# A nanobody against a Gordonia dehydratase

The target was a putative pterin-4-alpha-carbinolamine dehydratase from Gordonia.

Target sequence: MSALPISESEAARSVPGPWQVADGVLVADYTTSNMVKGGEFVARIIDAAEELNHHPDIDLRYSTVHLALLTHSVGALTELDVELAQAISEIATELGLG

Starting nanobody, numbered sequentially along the chain: QVQLVESGGGLVQAGGSLRLSCAASGFTFIILEMRWYRQAPGKEREWVAAIYVKRGRAYYADSVKGRFTISRDNAKNTVYLQMNSLKPEDTAVYYCNVKARYGGELARHYWGQGTQVTVSA

Folding the sequences together gives this model.
Amino acid sequence: MSALPISESEAARSVPGPWQVADGVLVADYTTSNMVKGGEFVARIIDAAEELNHHPDIDLRYSTVHLALLTHSVGALTELDVELAQAISEIATELGLG
Amino acid sequence: QVQLVESGGGLVQAGGSLRLSCAASGFTFIILEMRWYRQAPGKEREWVAAIYVKRGRAYYADSVKGRFTISRDNAKNTVYLQMNSLKPEDTAVYYCNVKARYGGELARHYWGQGTQVTVSA
């Protein structure tokens, strides 16, 4: 079953801050304070992505994590990108981020 | 639809242990993650622990690390929370939660009704 495209405006309405759409990509920056907390966040994100079978681009830095979501097989945002962004937002809340 | 039934709550003295369980039943869903939350009177519900079904990895809130252990029995669709070294601060209603997909729909959270844990000094 292939993922269906979703409009940029619908995607933006379906996710909380810090998520936004930039140049057709669903992106977020999280401040994590240190690399240990950032590593914990990334580890949770990887597990969620594996469970959902949909994966983000992750940029882990000393005190931040930058995330970018796009469904490359479609060349556009899909409901799977929104689903993963929502999962990541839940993880961030559970870890006390943002 | 997924139905969740928690059990194992009760009254225990500080330093004691309890084991909570939560059985999930219903139509075939793809269960992605099983979680425990808790809510003390007058406070917001807080996340306690999670276990990912595919990867089997478990994660804990800082307040319970080293004292609580989440585990899963896949054959019974049951998640457990072993709570050791209990403190009065652990007093709360504990809620089971699963994150699951049905069909081609986005994953949703399903909640149990909760089980009371009371830790006396």

All structures and binding outcomes were computed, not measured, and reflect how a structure prediction model rated each variant's interface.

## CDR2 and CDR3 at the target's helices

Trial 1 changed Y to N at position 52 and R to W at position 57, both in CDR2. Predicted affinity was far lower than for the starting design, which remained the parent. Binder Y52 had hydrogen-bonded to target R44 and lain against R44, D47, A48 and E51, while binder R57 had formed a salt bridge with D47. The variant could not be placed reliably on the target.

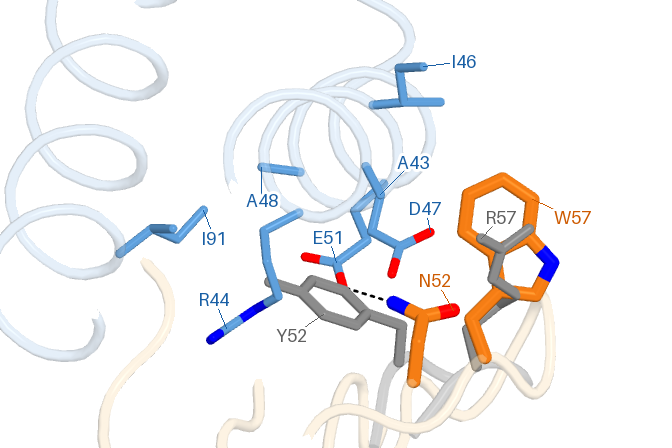
Y to N at position 52 and R to W at position 57 near target R44, D47 and E51, with old side chains gray, new ones orange and target residues blue. The close-ups each come from a single predicted structure, whose polar contacts are dashed; the discussion ignores those that don't recur across predictions.

Trial 2 changed R to E at position 101 and L to S at position 106, in CDR3. Computed binding went down. Binder R101's salt bridge with target E83 became a meeting of two negative charges, and the small serine lost most of leucine's packing against target E79 and E83. Either could have hurt, and neither was kept.

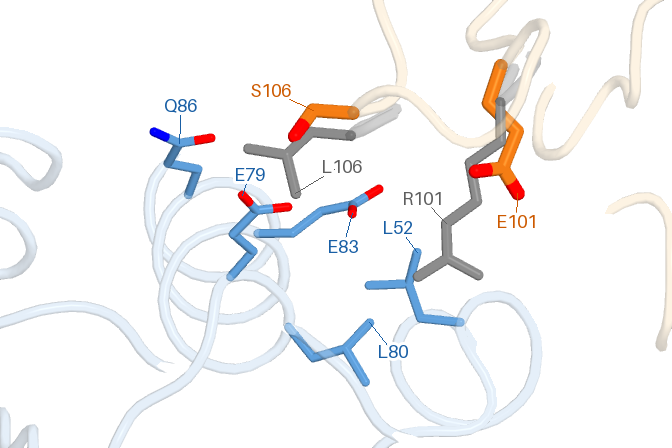
R to E at position 101 and L to S at position 106, near target E79 and E83.

In trial 3, G to P at position 104 and H to N at position 109, also in CDR3, were predicted to impair binding. Proline made closer contact with target M1, but asparagine lost histidine's hydrogen bond and packing with target E90. Salt bridges elsewhere also disappeared, and the parent stayed.

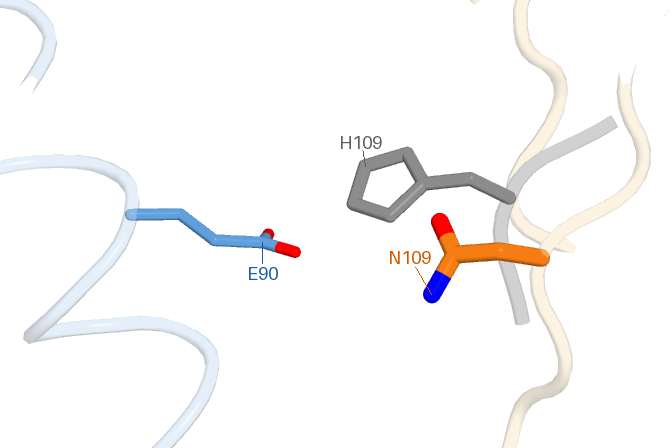
H to N at position 109, beside target E90.

Trial 4 combined Y to K at position 52 with R to M at position 101. The variant scored far below the parent and was dropped. No dependable complex emerged, plausibly because the binder had lost both its ring against the target's R44–E51 stretch and its charge partner for target E83.

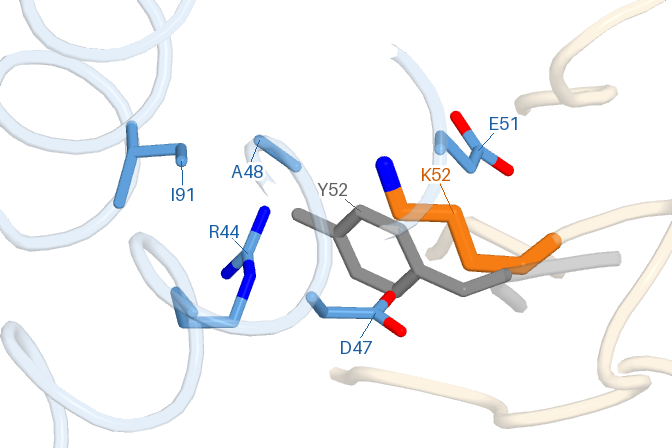
Y to K at position 52, near target R44, D47 and E51.

With Y to F at position 52 and R to E at position 57, trial 5 was expected to be a weaker binder. Phenylalanine preserved the ring's packing but had no hydroxyl for target R44, while glutamate touched target D47 without arginine's salt bridge. The pair was discarded, though the surviving complex suggested that the ring itself mattered.

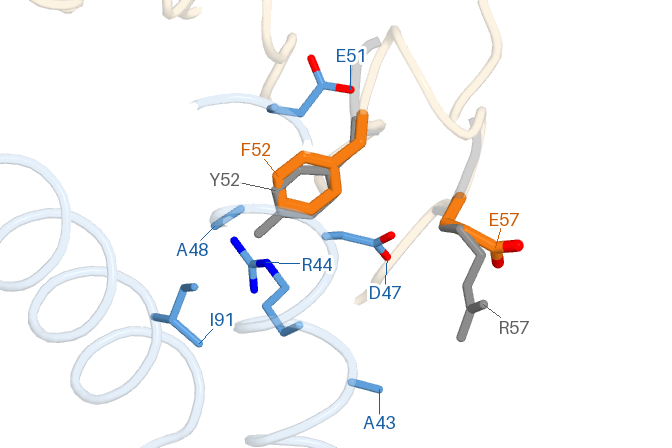
Y to F at position 52 and R to E at position 57, near target R44 and D47.

Trial 6 changed R to S at position 57 and A to T at position 107, in CDR3. Predicted affinity was higher, and this variant became the parent. Serine replaced the salt bridge to target D47 with a hydrogen bond. Threonine retained the binder's backbone bond to target E83 and added packing and a side-chain hydrogen bond. Hydroxyls make good partners for carboxylates, but the gain could not be assigned to either change.

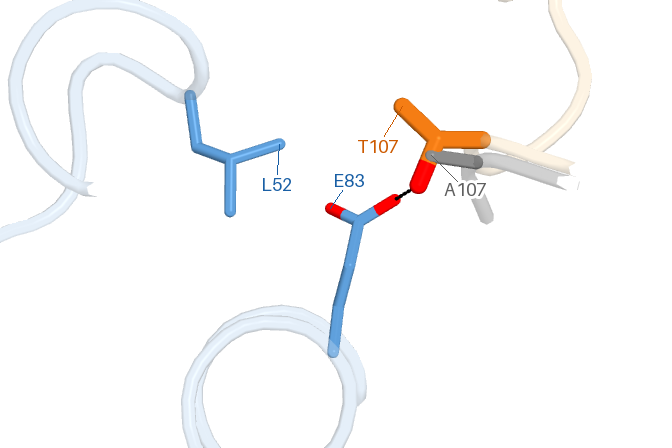
A to T at position 107, near target L52 and E83.

## CDR2 along target R44 to E51

Trial 7 made Y to N at position 52 and K to D at position 54. Computed binding fell sharply, and the parent was retained. The model found no convincing placement. Besides removing the ring, the pair put an acid where binder K54 had formed a salt bridge with target E50, probably inviting repulsion.

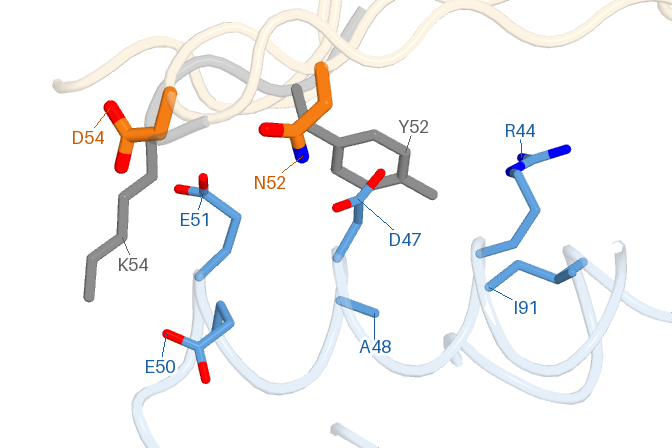
Y to N at position 52 and K to D at position 54, near target D47, E50 and E51.

In trial 8, R to G at position 55 and K to Y at position 99 were predicted to impair binding severely. Binder R55 had paired with target D47, and K99, in CDR3, with target E90. Glycine made no lasting contact, and tyrosine only grazed target L52, E83 and A87. Stripping positive charge from the binder probably suited this acidic surface poorly, and both changes were dropped.

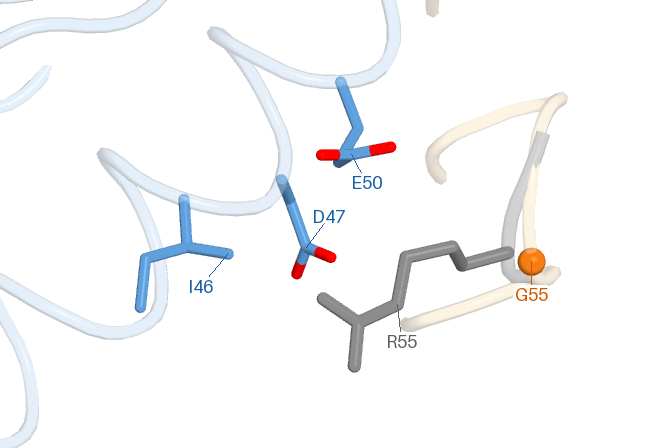
R to G at position 55, near target I46, D47 and E50.

Trial 9 paired E to L at position 33, in CDR1, with Y to I at position 52. It scored far below the parent, which stood. Binder E33 and Y52 had held target R44 through a salt bridge and a hydrogen bond. Hydrocarbon side chains could supply neither, and the binder's position became uncertain.

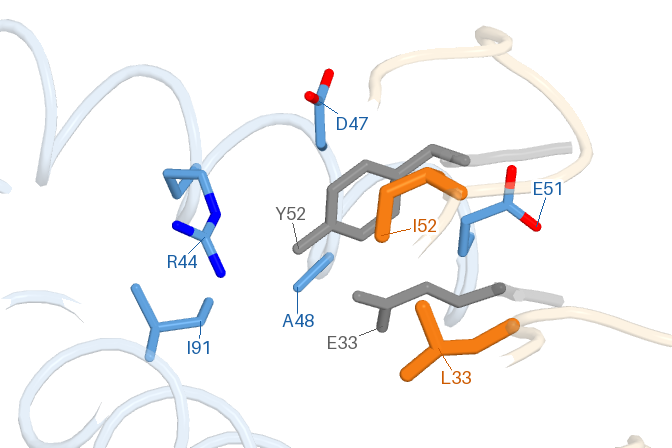
E to L at position 33 and Y to I at position 52, near target R44 and D47.

Trial 10 changed Y to P at position 52 and S to R at position 57. Predicted affinity was much lower, so the pair was set aside. There was no trustworthy complex to inspect. Since the starting design had accommodated R57, the likelier cause was proline, which lacks tyrosine's reach and constrains the backbone.

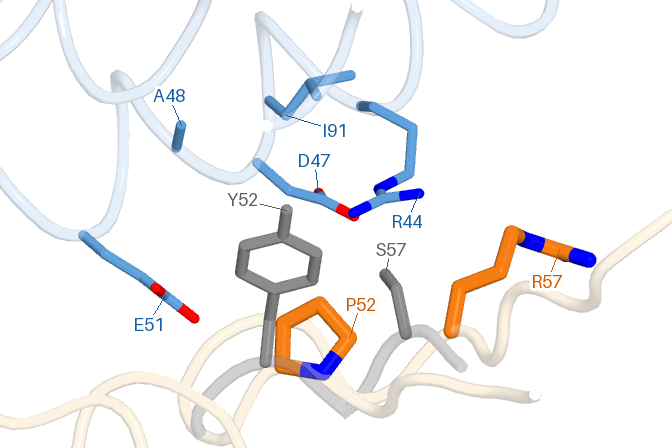
Y to P at position 52 and S to R at position 57, near target R44 and D47.

## CDR1 and its CDR2 neighbors

For trial 11, L to K at position 32 and S to A at position 57, computed binding went down. Binder L32 had rested against target E51, but lysine scarcely reached it, despite the complementary charge. Alanine also lacked the hydroxyl that had bonded to target D47. The parent was unchanged.

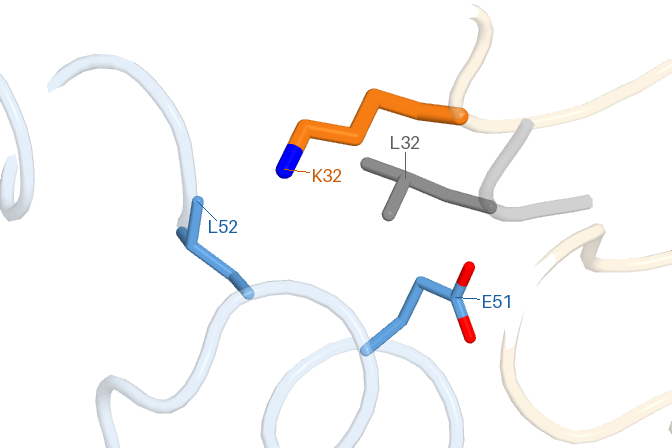
L to K at position 32, near target E51 and L52.

Trial 12 introduced Y to N at position 52 and S to K at position 57. It was expected to be a much weaker binder and was not kept. The parent's hydrogen bonds to target R44 and D47 gave way to an unresolved complex. Asparagine at binder position 52 had now given this result with different partner changes, making it the likely common cause.

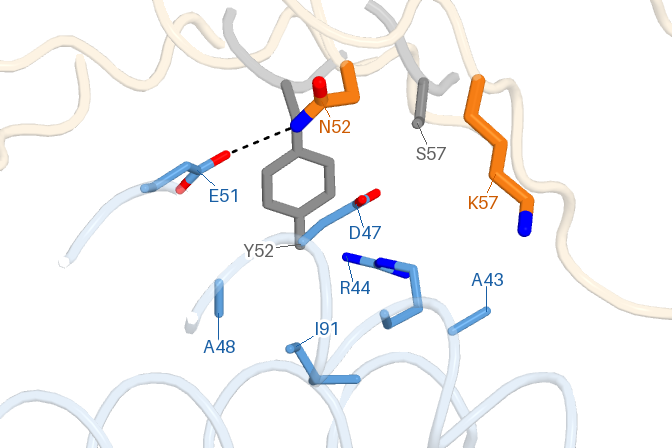
Y to N at position 52 and S to K at position 57, near target R44 and D47.

In trial 13, L to Y at position 32 and Y to Q at position 52 scored far below the parent. The new tyrosine touched target L52 as well as E51. Glutamine, however, lay against only target D47 and E51, and binder E33 also lost its salt bridge to R44. Releasing that arginine may have outweighed the added packing, and the variant was abandoned.

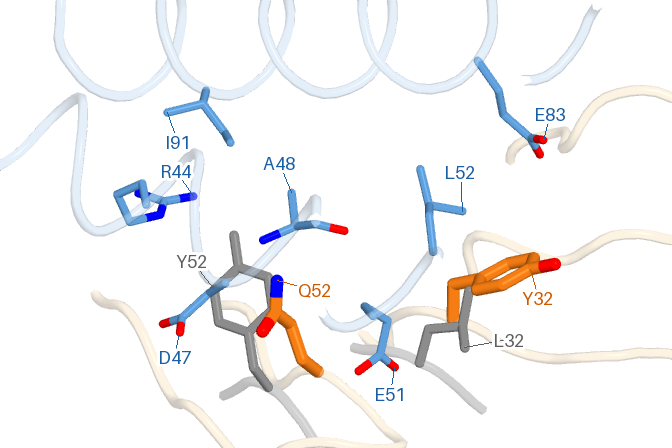
L to Y at position 32 and Y to Q at position 52, near target R44, E51 and L52.

Trial 14 changed L to P at position 32 and E to Y at position 33. Predicted affinity dropped steeply, leaving the parent in place. Proline still met target E51, but tyrosine gave up the salt bridge to target R44 and merely brushed E90. Binder K54 and Y59 also lost polar contacts, so the disturbance seemed to extend into CDR2.

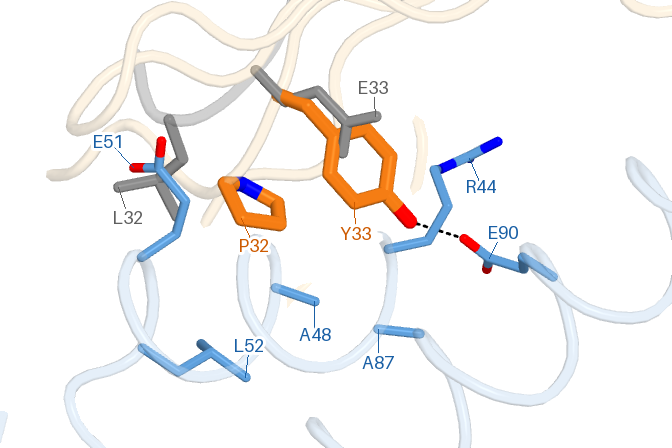
L to P at position 32 and E to Y at position 33, near target R44, E51 and E90.

## CDR3 and its neighbors around target E83

Trial 15 made E to D at position 33 and T to A at position 107. These were predicted to improve binding, and the variant became the parent. The shorter aspartate had no consistent target contact, and the restored alanine kept only the backbone bond to target E83. The contacts did not explain the gain, but neither the salt bridge from binder position 33 to target R44 nor the threonine was essential.

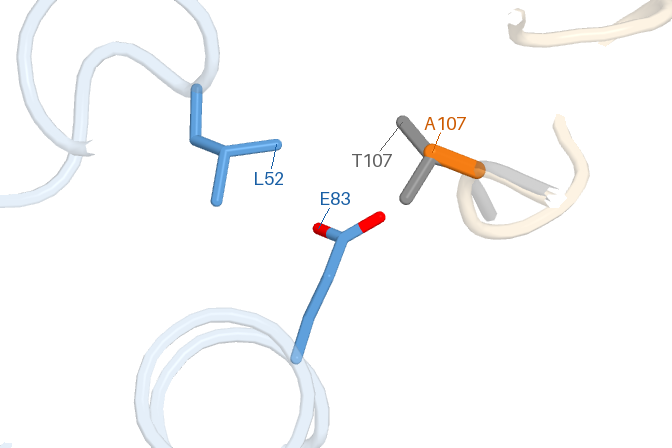
T to A at position 107, near target L52 and E83.

With I to E at position 31, in CDR1, and Y to R at position 52, trial 16 had lower predicted affinity. Glutamate reached target L52 and E83, where isoleucine had only skimmed E51. Arginine gained a salt bridge to target D47 but lost the hydrogen bond to R44. Each now sat near a like charge, target E83 and R44 respectively, which may explain the decline. Neither was retained.

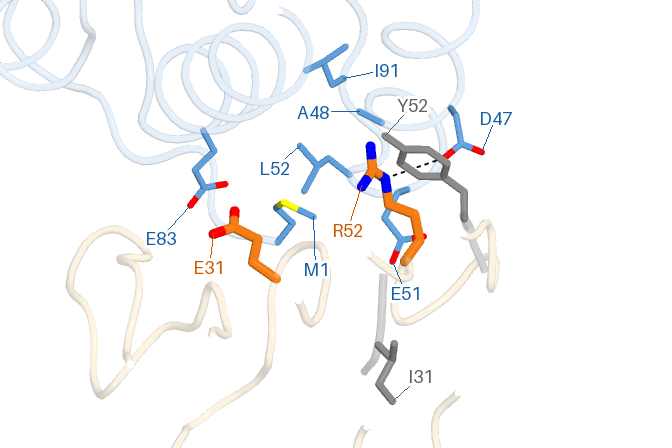
I to E at position 31 and Y to R at position 52, near target D47, L52 and E83.

Trial 17 changed V to S at position 53, in CDR2, and L to K at position 106. Computed binding went up, and both were kept. Serine preserved the backbone hydrogen bond to target E51. Lysine gave up leucine's contact with target E79 but still lay against E83 and added a hydrogen bond to Q86. Its charge plausibly suited these acidic surroundings, though its effect was not isolated.

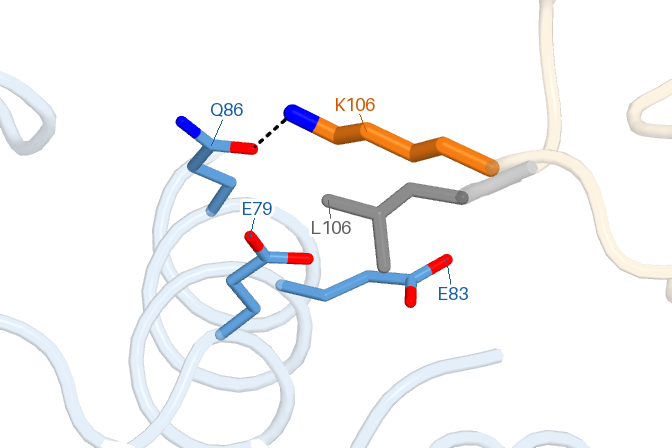
L to K at position 106, near target E79, E83 and Q86.

## The interface as a whole

The trial 17 design was the best overall, with a confidently modelled interface and far higher predicted affinity than the start. It carried D33, S53, S57 and K106.

Final sequence: QVQLVESGGGLVQAGGSLRLSCAASGFTFIILDMRWYRQAPGKEREWVAAIYSKRGSAYYADSVKGRFTISRDNAKNTVYLQMNSLKPEDTAVYYCNVKARYGGEKARHYWGQGTQVTVSA

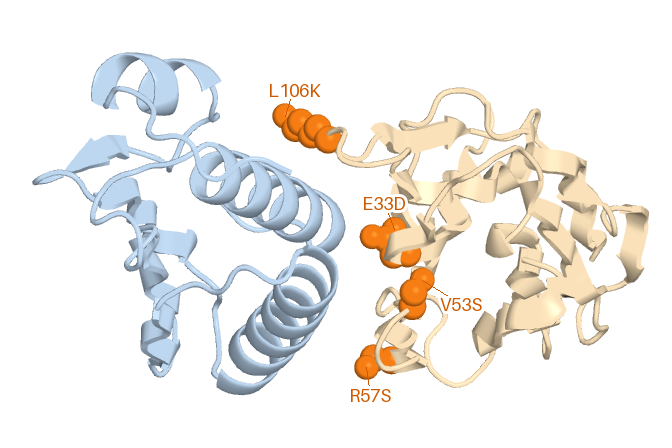
The final complex, with the target pale blue, the binder pale orange and side chains differing from the start as orange spheres.

The predictions favored tyrosine at binder position 52, with its ring against target D47 and its hydroxyl bonded to R44. Every replacement, always made alongside another change, lowered computed binding.

Around that ring, the mostly acidic helices favored positive charges and hydrogen-bond donors. Binder R55, S57 and Y59 engaged target D47, and K54 met E50. Binder R101 and K106 addressed target E83 and Q86, while K99 and H109 held E90. Binder L32 packed against target E51 and L52, R35 paired with E90 and E94, and framework Y37 and W47 also covered E94.

The predictions argued against losing the ring at binder position 52, removing the basic residues that pair with target acids, or placing acids near target E50 or E83. They accepted small polar side chains at binder positions 33, 53 and 57, even at the cost of a salt bridge.